The target is the cyclin-dependent kinases regulatory subunit, from Eumetazoa.

Target sequence: MPTTTMQRLIAYSDKYEDDHFEYRHVVLPTELVKQVPRLHLMTETEWRNLGVQQSPGWVHYMIHNPEPHILLFRRTKP

Starting antibody Fv: VH: QVQLVQSGAEVKKPGASVKVSCKAFGYTLTISLAHWVRQAPGQGLEWVGWIMFVDGVTNYAQKFQGRVTMTRDTSISTAYMELSRLRSDDTAVYYCARSDIIRKGDIIWGQGTMVTVSS VL: DIQMTQSPSSVSASVGDRVTIACRASESIGNKLNWYQQRPGKAPQLLIYAASNLVSGVPSRFSGSGSGTDFTLTINSLQPEDFATYYCQQYKKGKYTFGGGTKLEIK

In silico complex, binder last:
């Protein structure tokens, strides 16, 4: 259960995009990394429970094993 | 101290391909875009494309679609640009640059690679 | 692709002068504009990101302003090391476009 202080330590990248998707990556503070599932991609409920705050439609699409504190998100362009 | 070191100058004939490398030294693996920007002699800067280092997603300038391929090898912190079906107007210095999309304003540049295309 | 028109193409100025360089986008790019300095024979260096944010270590005599389609780089009290070529660059929608450049020459 992240506190308001812990949520403020979460870093959000600018968006970047290709022809099909927008991408955003999220860097977690060390204290939250233990809560990240290592064997499945997170649902919206799961990453919101970590304290990640972003609009609906973002999908945790890939696990970057060397740096598990970096969460990789994308969403379909409108 | 982070440095980008690019492969050496190349001389090619029209119709050939060239592959330029860009290796990061002192750079930890982070979320970053690896850009390729070229500059013909006496001309301005022209963006060729980027590759996102962490996931390999690419985006190319429309002008280069179908002729350029960007790849990377995360194990050696190296980005690559391959340009095919070379023409004389591809003669330029090709720069790589790495920009951090979390820490805004952080960009480092390679020394440039001269590619000369002549018959 | 979004076109970037940069003016003037060159400017002559003296040390101590105030210089203004303009950049116009063919469509609104919000604040997604960078300014670069390039000295002869060197790679470009980023001066300003997101239209107005000074990169750490860049002297405060540099400033950027504008949003939407019209952007300005201003150099107050020009120094000898500022004689270089300056480029604006947009990054809206993930594709990048440079302006044609402005060569700043010593008078």
């Amino acid at each position: 259960m992240p506190t308001t202080t812990m949520q403020r330590l979460i870093a959000y990248s600018d968006k970047y995009e290709d022809d099909h998707f927008e991408y955003r990556h999220v860097v977690l503070p060390t204290e939250l990394v233990k809560q990240v599932p290592r064997l499945h991609l997170m649902t919206e409920t799961e990453w919101r429970n970590l304290g990640v705050q972003q609009s609906p439609g973002w999908v945790h699409y890939m696990i970057h094993n060397p740096e598990p504190h970096i969460l990789l998100f994308r969403r379909t362009k409108p | 101290q982070v440095q980008l070191v690019q492969s050496g100058a190349e001389v090619k004939k029209p119709g050939a391909s060239v592959k330029v490398s860009c290796k990061a030294f002192g750079y930890t693996l982070t979320i970053s875009l690896a850009h390729w920007v070229r500059q013909a002699p006496g001309q301005g800067l022209e963006w060729v494309g980027w590759i996102m280092f962490v996931d390999g997603v690419t985006n190319y300038a429309q002008k280069f679609q179908g002729r350029v391929t960007m790849t990377r090898d995360t194990s050696i912190s190296t980005a690559y640009m391959e340009l095919s079906r070379l023409r004389s107007d591809d003669t330029a210095v090709y720069y790589c640059a790495r920009s951090d999309i979390i820490r805004k304003g952080d960009i480092i540049w390679g020394q440039g690679t001269m590619v000369t295309v002549s018959s | 692709d979004i076109q970037m028109t940069q003016s003037p193409s060159s400017v002559s100025a003296s040390v101590g002068d105030r210089v203004t360089i303009a950049c116009r986008a063919s469509e609104s790019i919000g604040n997604k504009l960078n300014w670069y300095q390039q000295r002869p024979g060197k790679a470009p260096q980023l001066l300003i990101y997101a239209a107005s944010n000074l990169v750490s270590g860049v002297p405060s005599r540099f400033s950027g302003s504008g949003s939407g389609t019209d952007f300005t780089l201003t150099i107050n009290s020009l120094q000898p090391e500022d004689f270089a070529t300056y480029y604006c660059q947009q990054y809206k929608k993930g594709k990048y476009t440079f302006g044609g450049g402005t060569k700043l020459e010593i008078k």

All structures and effects on binding here are a computational model's estimates, presumably reasonable but not measured.

## Round 1: VH T30H and VL K93Y

VH T30 in CDR-H1 (numbered sequentially along each chain) grazes target E67, and VL K93 in CDR-L3 grazes target E17. Introduced together, VH T30H and VL K93Y are predicted to be a neutral change for binding, so the starting design remains the baseline.

The histidine packs against target H64 and E67 and hydrogen bonds to them, while the tyrosine still only brushes target E17. The added bonds bring no clear benefit, perhaps because they replace similar bonds to water.

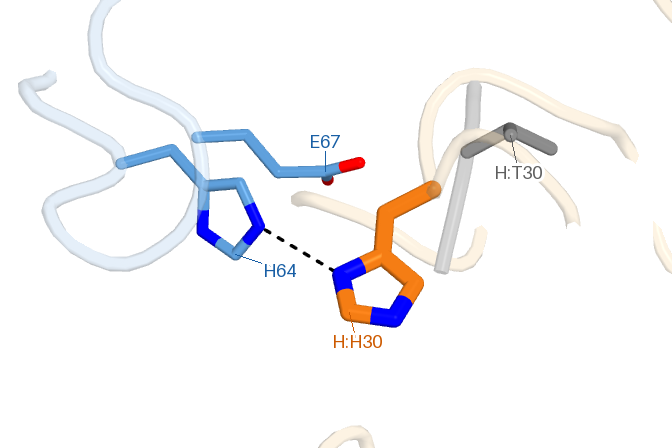
VH T30H beside target H64 and E67, with the old side chain in gray, the new one in orange and target residues in blue. The close-ups each come from a single predicted structure, whose polar contacts are dashed; the text goes by what most predictions agree on, which may be fewer bonds.

## Round 2: VH V54S

VH V54 in CDR-H2 rests against target H64 and L72. The sequence containing V54S is predicted to bind the target more tightly and becomes the baseline.

Serine trades that packing for a hydrogen bond to target H25. VH D55 also settles against target Y61, and VH I101 against target H25. A small hydroxyl side chain probably suits this spot because it gives the histidine a polar partner and lets the surrounding residues sit closer.

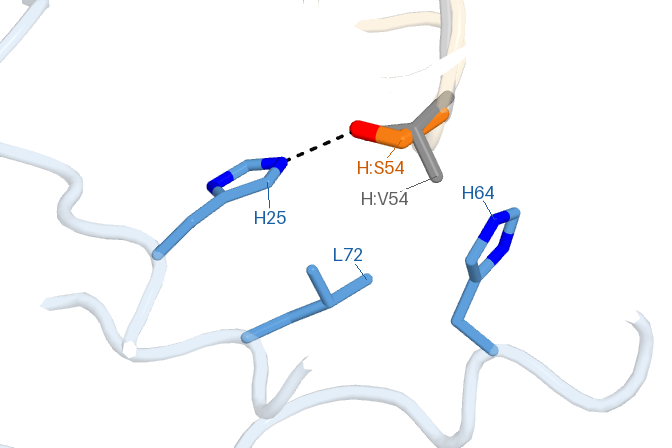
VH V54S with target H25, H64 and L72.

## Round 3: VH D55Q

VH D55 in CDR-H2 hydrogen bonds to target Y16 and Y61 and packs against target Y61 and M62. Of the baseline and the D55Q variant, the better predicted binder is the baseline, by a wide margin.

Glutamine touches target M62 and L72 but makes no hydrogen bonds to the tyrosines. The bond from VH S54 to target H25 also goes, and some new packing elsewhere does not compensate. The longer, neutral side chain seems unable to stand in for a short carboxylate, which is well suited to accepting bonds from tyrosine hydroxyls.

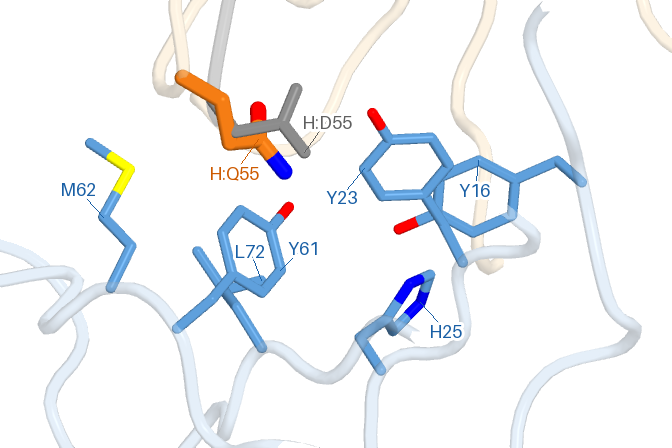
VH D55Q with target Y16, Y23, H25, Y61, M62 and L72.

## Round 4: VH I31F

VH I31 in CDR-H1 lies against target H25 and I70, both on strands. In this binder, I31F is a predicted improvement for binding, and it joins V54S in the baseline.

Phenylalanine keeps those contacts and also reaches target V27, while VH T30 shifts its packing from target E67 to I70. The broad aromatic ring likely covers this largely nonpolar strand surface more fully than isoleucine can.

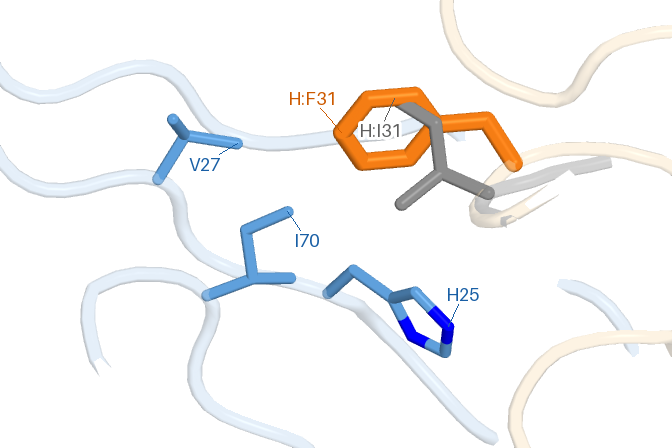
VH I31F with target H25, V27 and I70.

## Round 5: VH F53H

VH F53 sits in CDR-H2 with no consistent target contact. The sequence containing F53H is expected to bind about as tightly as the baseline, and the mutation is not kept.

Histidine does not engage the target either, although VH T30 regains its packing against target E67. Swapping one ring for a more polar one presumably matters little when neither has a partner across the interface.

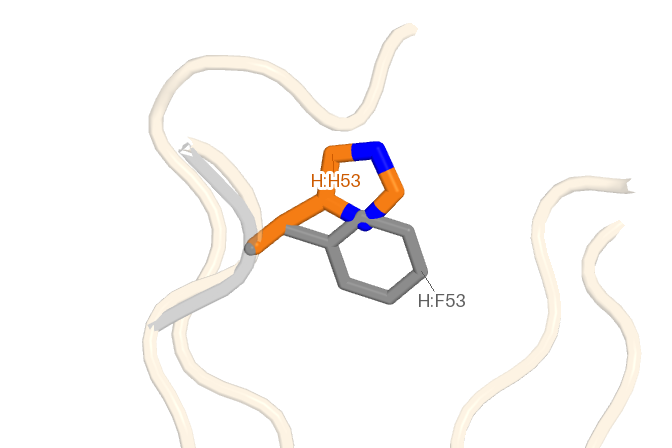
VH F53H, with no target residue near enough to draw.

## Round 6: VH W50S

VH W50 in CDR-H2 presses against target Y16 and E17. Between the baseline and the W50S variant, the prediction strongly favors the baseline.

Serine makes no lasting contact with the target, and VH L33 loses touch with target Y16. VH D55 and V57 pick up packing on that tyrosine, but apparently cannot replace the large, flat indole. The small side chain probably leaves a gap beside this target loop.

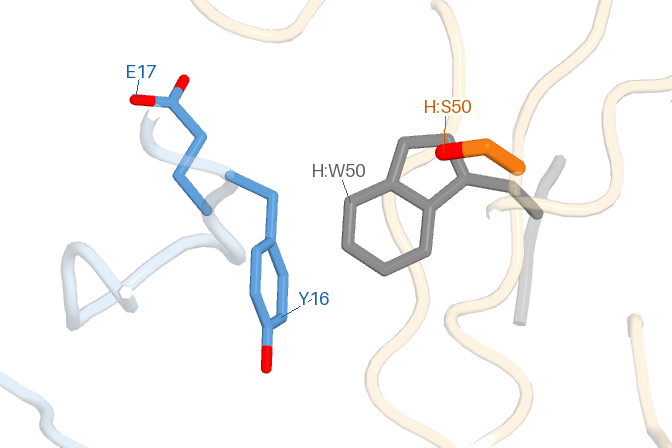
VH W50S with target Y16 and E17.

## Round 7: VH S54D and D55P

In CDR-H2, VH S54 hydrogen bonds to target H25, and VH D55 to target Y16 and Y61. Introduced together, S54D and D55P are a large predicted setback for binding, and neither is kept.

The new aspartate bonds to target H64 instead of H25 and lies near the like charge of target E67. Proline keeps only the packing against target M62, and VH F31 loses contact with target H25. Charge repulsion, the missing tyrosine bonds and a constrained backbone could all contribute, and this round does not separate them.

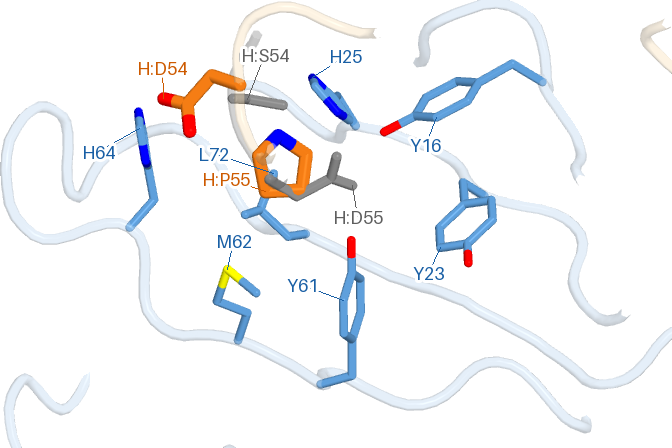
VH S54D and D55P with target Y16, Y23, H25, Y61, M62, H64 and L72.

## Round 8: VH T30Q and W50N

In the baseline, VH T30 packs against target H64 and I70 and hydrogen bonds to target E67, while VH W50 covers target Y16 and E17. The sequence containing T30Q and W50N is modelled as binding far more loosely, so the baseline stands.

Neither new side chain holds on to the target. VH F31 also comes away from target H25 and V27, and VH L33 from target Y16. Round 6 suggests that losing the tryptophan could explain much of the drop, though the share due to T30Q is unknown.

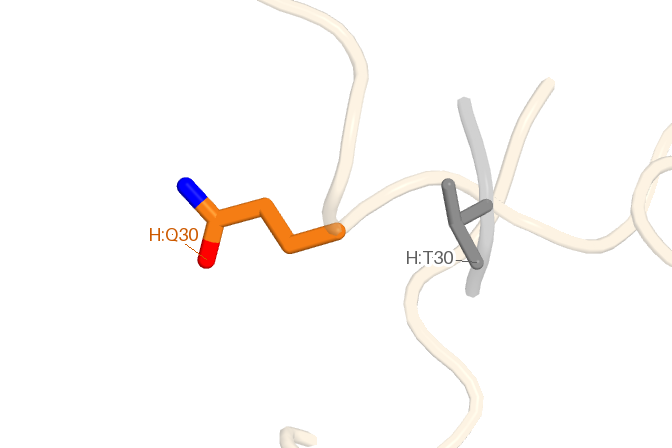
VH T30Q, with the old binder laid onto the new pose and no target residue near enough to draw.

## Round 9: VH F31I and V57P

VH F31 spans target H25, V27 and I70, and VH V57 in CDR-H2 sits against target D18 and Y23. Of the baseline and the variant with F31I and V57P, the baseline is by far the better predicted binder.

Isoleucine gives up target V27, undoing round 4, and proline keeps target Y23 but loses D18. The reversal at VH 31 likely accounts for part of the loss. Proline may add to it by restricting the CDR-H2 backbone, but it is not tested alone.

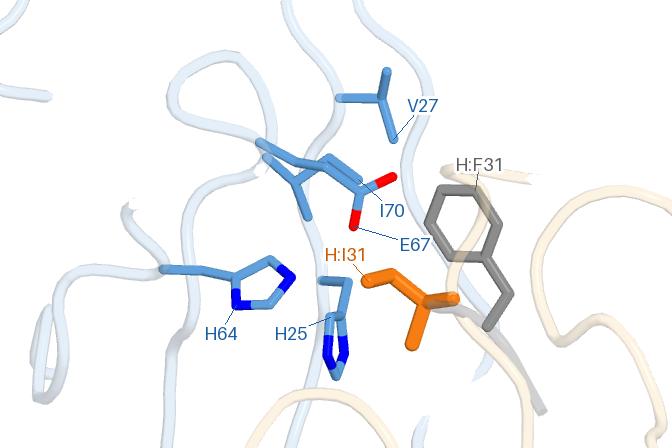
VH F31I with target H25, V27, H64, E67 and I70.

## Round 10: VH F31S

Here serine replaces the VH F31 ring that lies across target H25, V27 and I70. In this binder, F31S is a computed setback for binding, and phenylalanine stays.

Serine touches target H25 and hydrogen bonds to it, but reaches neither V27 nor I70. VH T30 loses target I70 as well. A serine bond to the same histidine accompanies a gain at VH 54, but here it seems to be worth less than the nonpolar coverage it replaces.

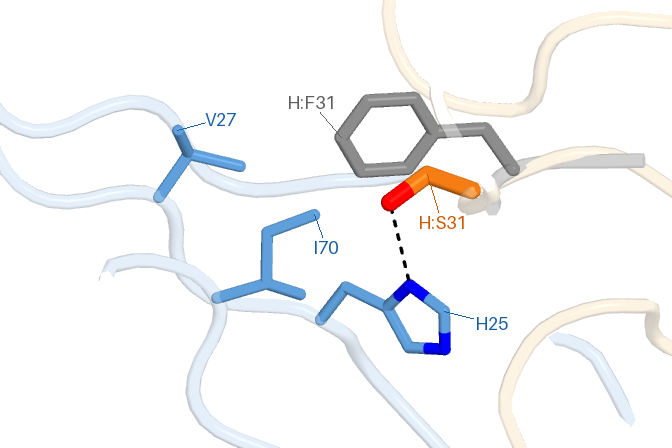
VH F31S with target H25, V27 and I70.

## Round 11: VH I107V

VH I107 in CDR-H3 has no regular contact with the target. The sequence containing I107V is predicted to bind with essentially unchanged tightness, so the baseline keeps isoleucine.

Valine also stays clear of the target. Trimming a carbon from a branched hydrophobic side chain outside the contact surface presumably leaves the interface undisturbed.

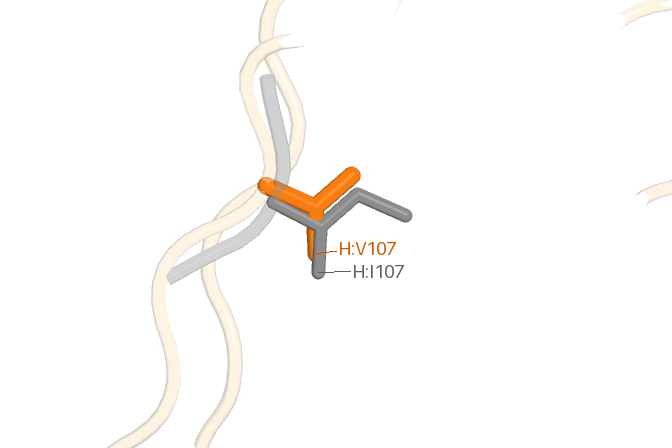
VH I107V, with no target residue within drawing distance.

## Round 12: VH K104P

VH K104 in CDR-H3 forms a salt bridge with target D14. Of the baseline and the K104P variant, the one expected to bind better is the baseline.

Proline only skims target D14 and has no charge to offer it. The lost salt bridge is the simplest explanation, although proline's restriction of the loop backbone may also play a part.

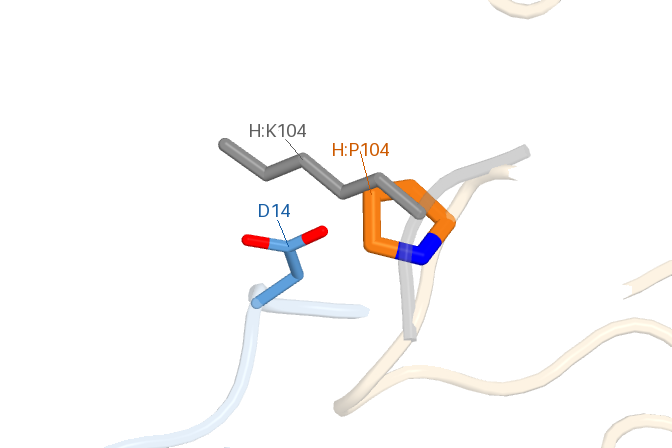
VH K104P with target D14.

## Round 13: VH F31L

Leucine takes the place of VH F31, which contacts target H25, V27 and I70. Introduced into the baseline, F31L is a predicted step back for binding and is dropped.

Like isoleucine, leucine meets target H25 and I70 but falls short of V27. The packing of VH T30 also moves back from target I70 to E67. Hydrophobicity alone appears insufficient at VH 31, and the comparison with isoleucine, serine and leucine points to the reach and flat shape of the ring.

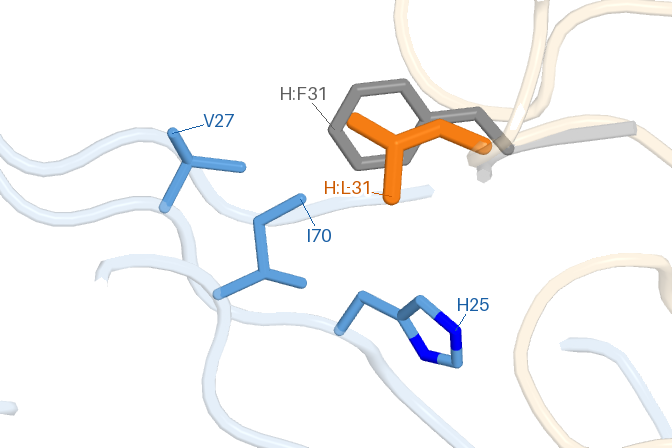
VH F31L with target H25, V27 and I70.

## Round 14: VH K104E and VL G94E

VH K104 pairs with target D14, and VL G94 in CDR-L3 lightly touches target E17. The sequence containing VH K104E and VL G94E is predicted to bind much more loosely, leaving the baseline unchanged.

The variant cannot be placed reliably on the target, so its contacts are unknown. Repulsion is a plausible cause, since both mutations put negative charge near a target loop that carries D14, E17, D18 and D19. Neither mutation can be singled out.

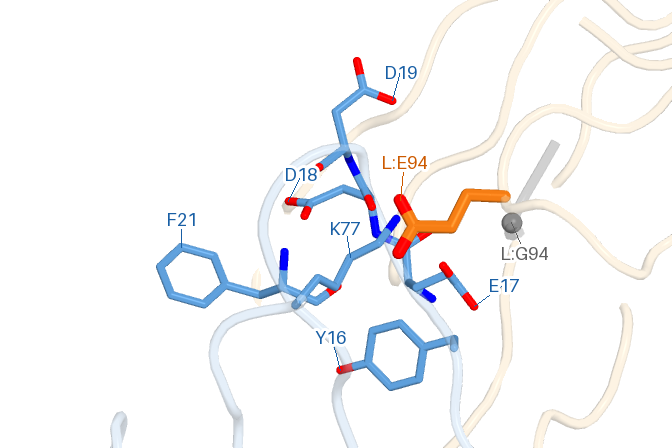
VL G94E, with the variant laid onto the baseline's pose, beside target Y16, E17, D18, D19, F21 and K77.

## Round 15: VH D55N

VH D55, the hydrogen bond partner of target Y16 and Y61, becomes its neutral amide counterpart. Between the baseline and the D55N variant, the better modelled binder is the baseline.

Asparagine preserves the tyrosine bonds and the contact with target M62, but no longer packs against target Y61. The loss is smaller than with glutamine, which suggests that the short length matters. The remaining gap may reflect the lost packing and an amide being a weaker hydrogen bond acceptor than a carboxylate.

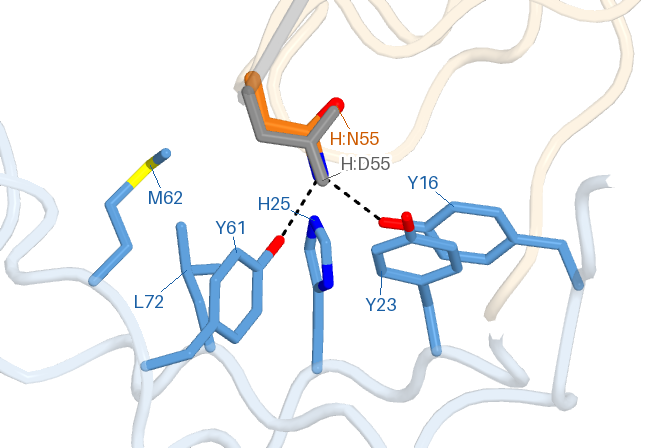
VH D55N with target Y16, Y23, H25, Y61, M62 and L72.

## Round 16: VH I102M and I107V

In CDR-H3, VH I102 leans on target S13, while VH I107 has no stable target contact. Introduced together, I102M and I107V are a predicted improvement for binding, and both enter the baseline.

Methionine still contacts target S13 and valine remains out of contact, so the contacts do not explain the gain. Because I107V alone is about neutral in round 11, I102M is the likelier source, either by itself or in combination with the valine.

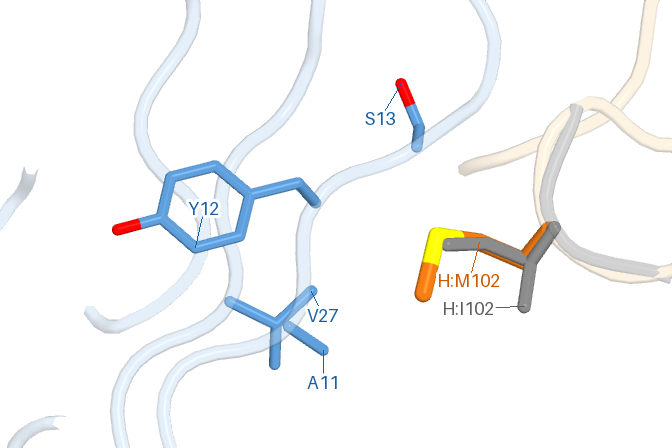
VH I102M with target A11, Y12, S13 and V27.

## Round 17: VH V57F

VH V57 fits against target D18 and Y23. The sequence containing V57F is expected to bind the target more loosely, and valine is retained.

Phenylalanine keeps target Y23 and reaches Y61 and M62, but leaves D18. Target E17 also loses its packing with VH W50 and its backbone hydrogen bond with VH N59. The bulky ring appears to gain its own contacts at the cost of easing CDR-H2 away from that target loop.

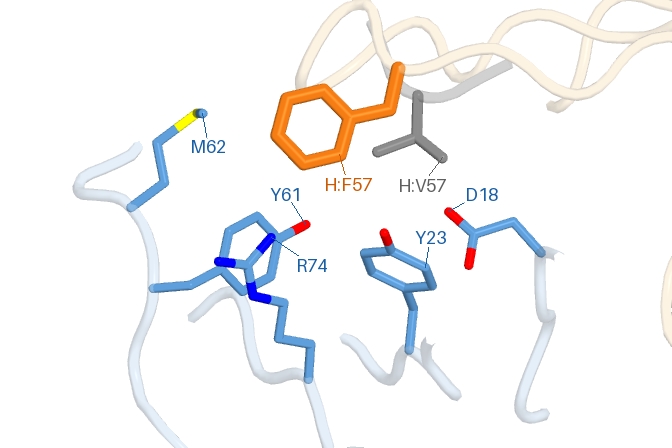
VH V57F with target D18, Y23, Y61, M62 and R74.

## Round 18: VH V57I

The same VH V57, in contact with target D18 and Y23, now becomes isoleucine. Of the baseline and the V57I variant, neither is clearly the better predicted binder, so the baseline stays.

Isoleucine meets the same target residues. It shares valine's branched shape, and its extra carbon seems to fit without adding anything useful.

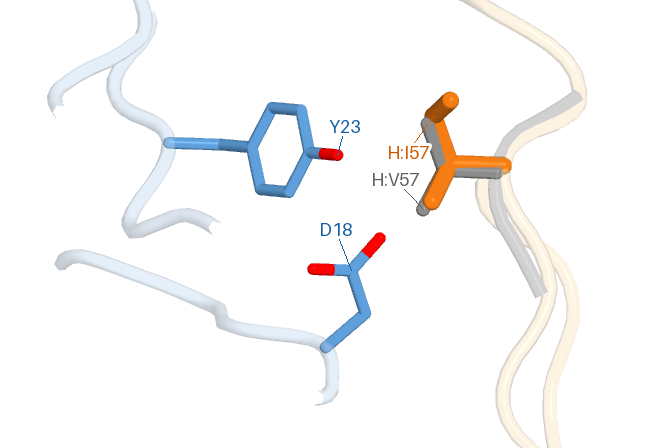
VH V57I with target D18 and Y23.

## The resulting design

The best design overall is the baseline from round 16, which carries VH I31F, V54S, I102M and I107V with VL unchanged. It is predicted to bind far better than the starting design, and its interface is modelled with confidence.

Final sequence: VH: QVQLVQSGAEVKKPGASVKVSCKAFGYTLTFSLAHWVRQAPGQGLEWVGWIMFSDGVTNYAQKFQGRVTMTRDTSISTAYMELSRLRSDDTAVYYCARSDIMRKGDVIWGQGTMVTVSS VL: DIQMTQSPSSVSASVGDRVTIACRASESIGNKLNWYQQRPGKAPQLLIYAASNLVSGVPSRFSGSGSGTDFTLTINSLQPEDFATYYCQQYKKGKYTFGGGTKLEIK

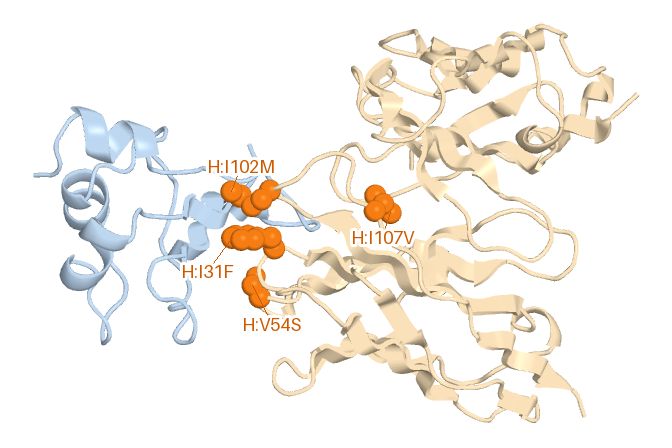
The whole final complex, with the target in pale blue, the binder in pale orange and the side chains that differ from the start as orange spheres.

## What this target wants

The predictions favor an interface carried mostly by VH, with aromatic bulk in specific places. Phenylalanine at VH 31 covers target H25, V27 and I70 and outperforms isoleucine, leucine and serine. Tryptophan at VH 50 covers target Y16 and E17. Elsewhere in CDR-H2, compact side chains are preferred: serine at VH 54 to bond with target H25, aspartate at VH 55 to bond with target Y16 and Y61, and valine or isoleucine at VH 57 against target D18 and Y23.

Along the target's acidic loop, the predictions favor lysine at VH 104 opposite target D14. Nearby, methionine at VH 102 is favored, though it is tested only alongside VH V107. The final model also shows a salt bridge from VL K95 to target D19, and hydrogen bonds from VH I101 and N59 to the backbone of target D14 and E17 respectively, but no round varies those residues.

The changes predicted to weaken binding are shrinking VH 31 or 50, neutralizing or lengthening VH D55, placing a large ring at VH 57, and replacing VH K104 with proline. Proline at VH 55 or 57 and added negative charge near target D14, E17 or E67 also look unfavorable, although that evidence comes only from paired mutations.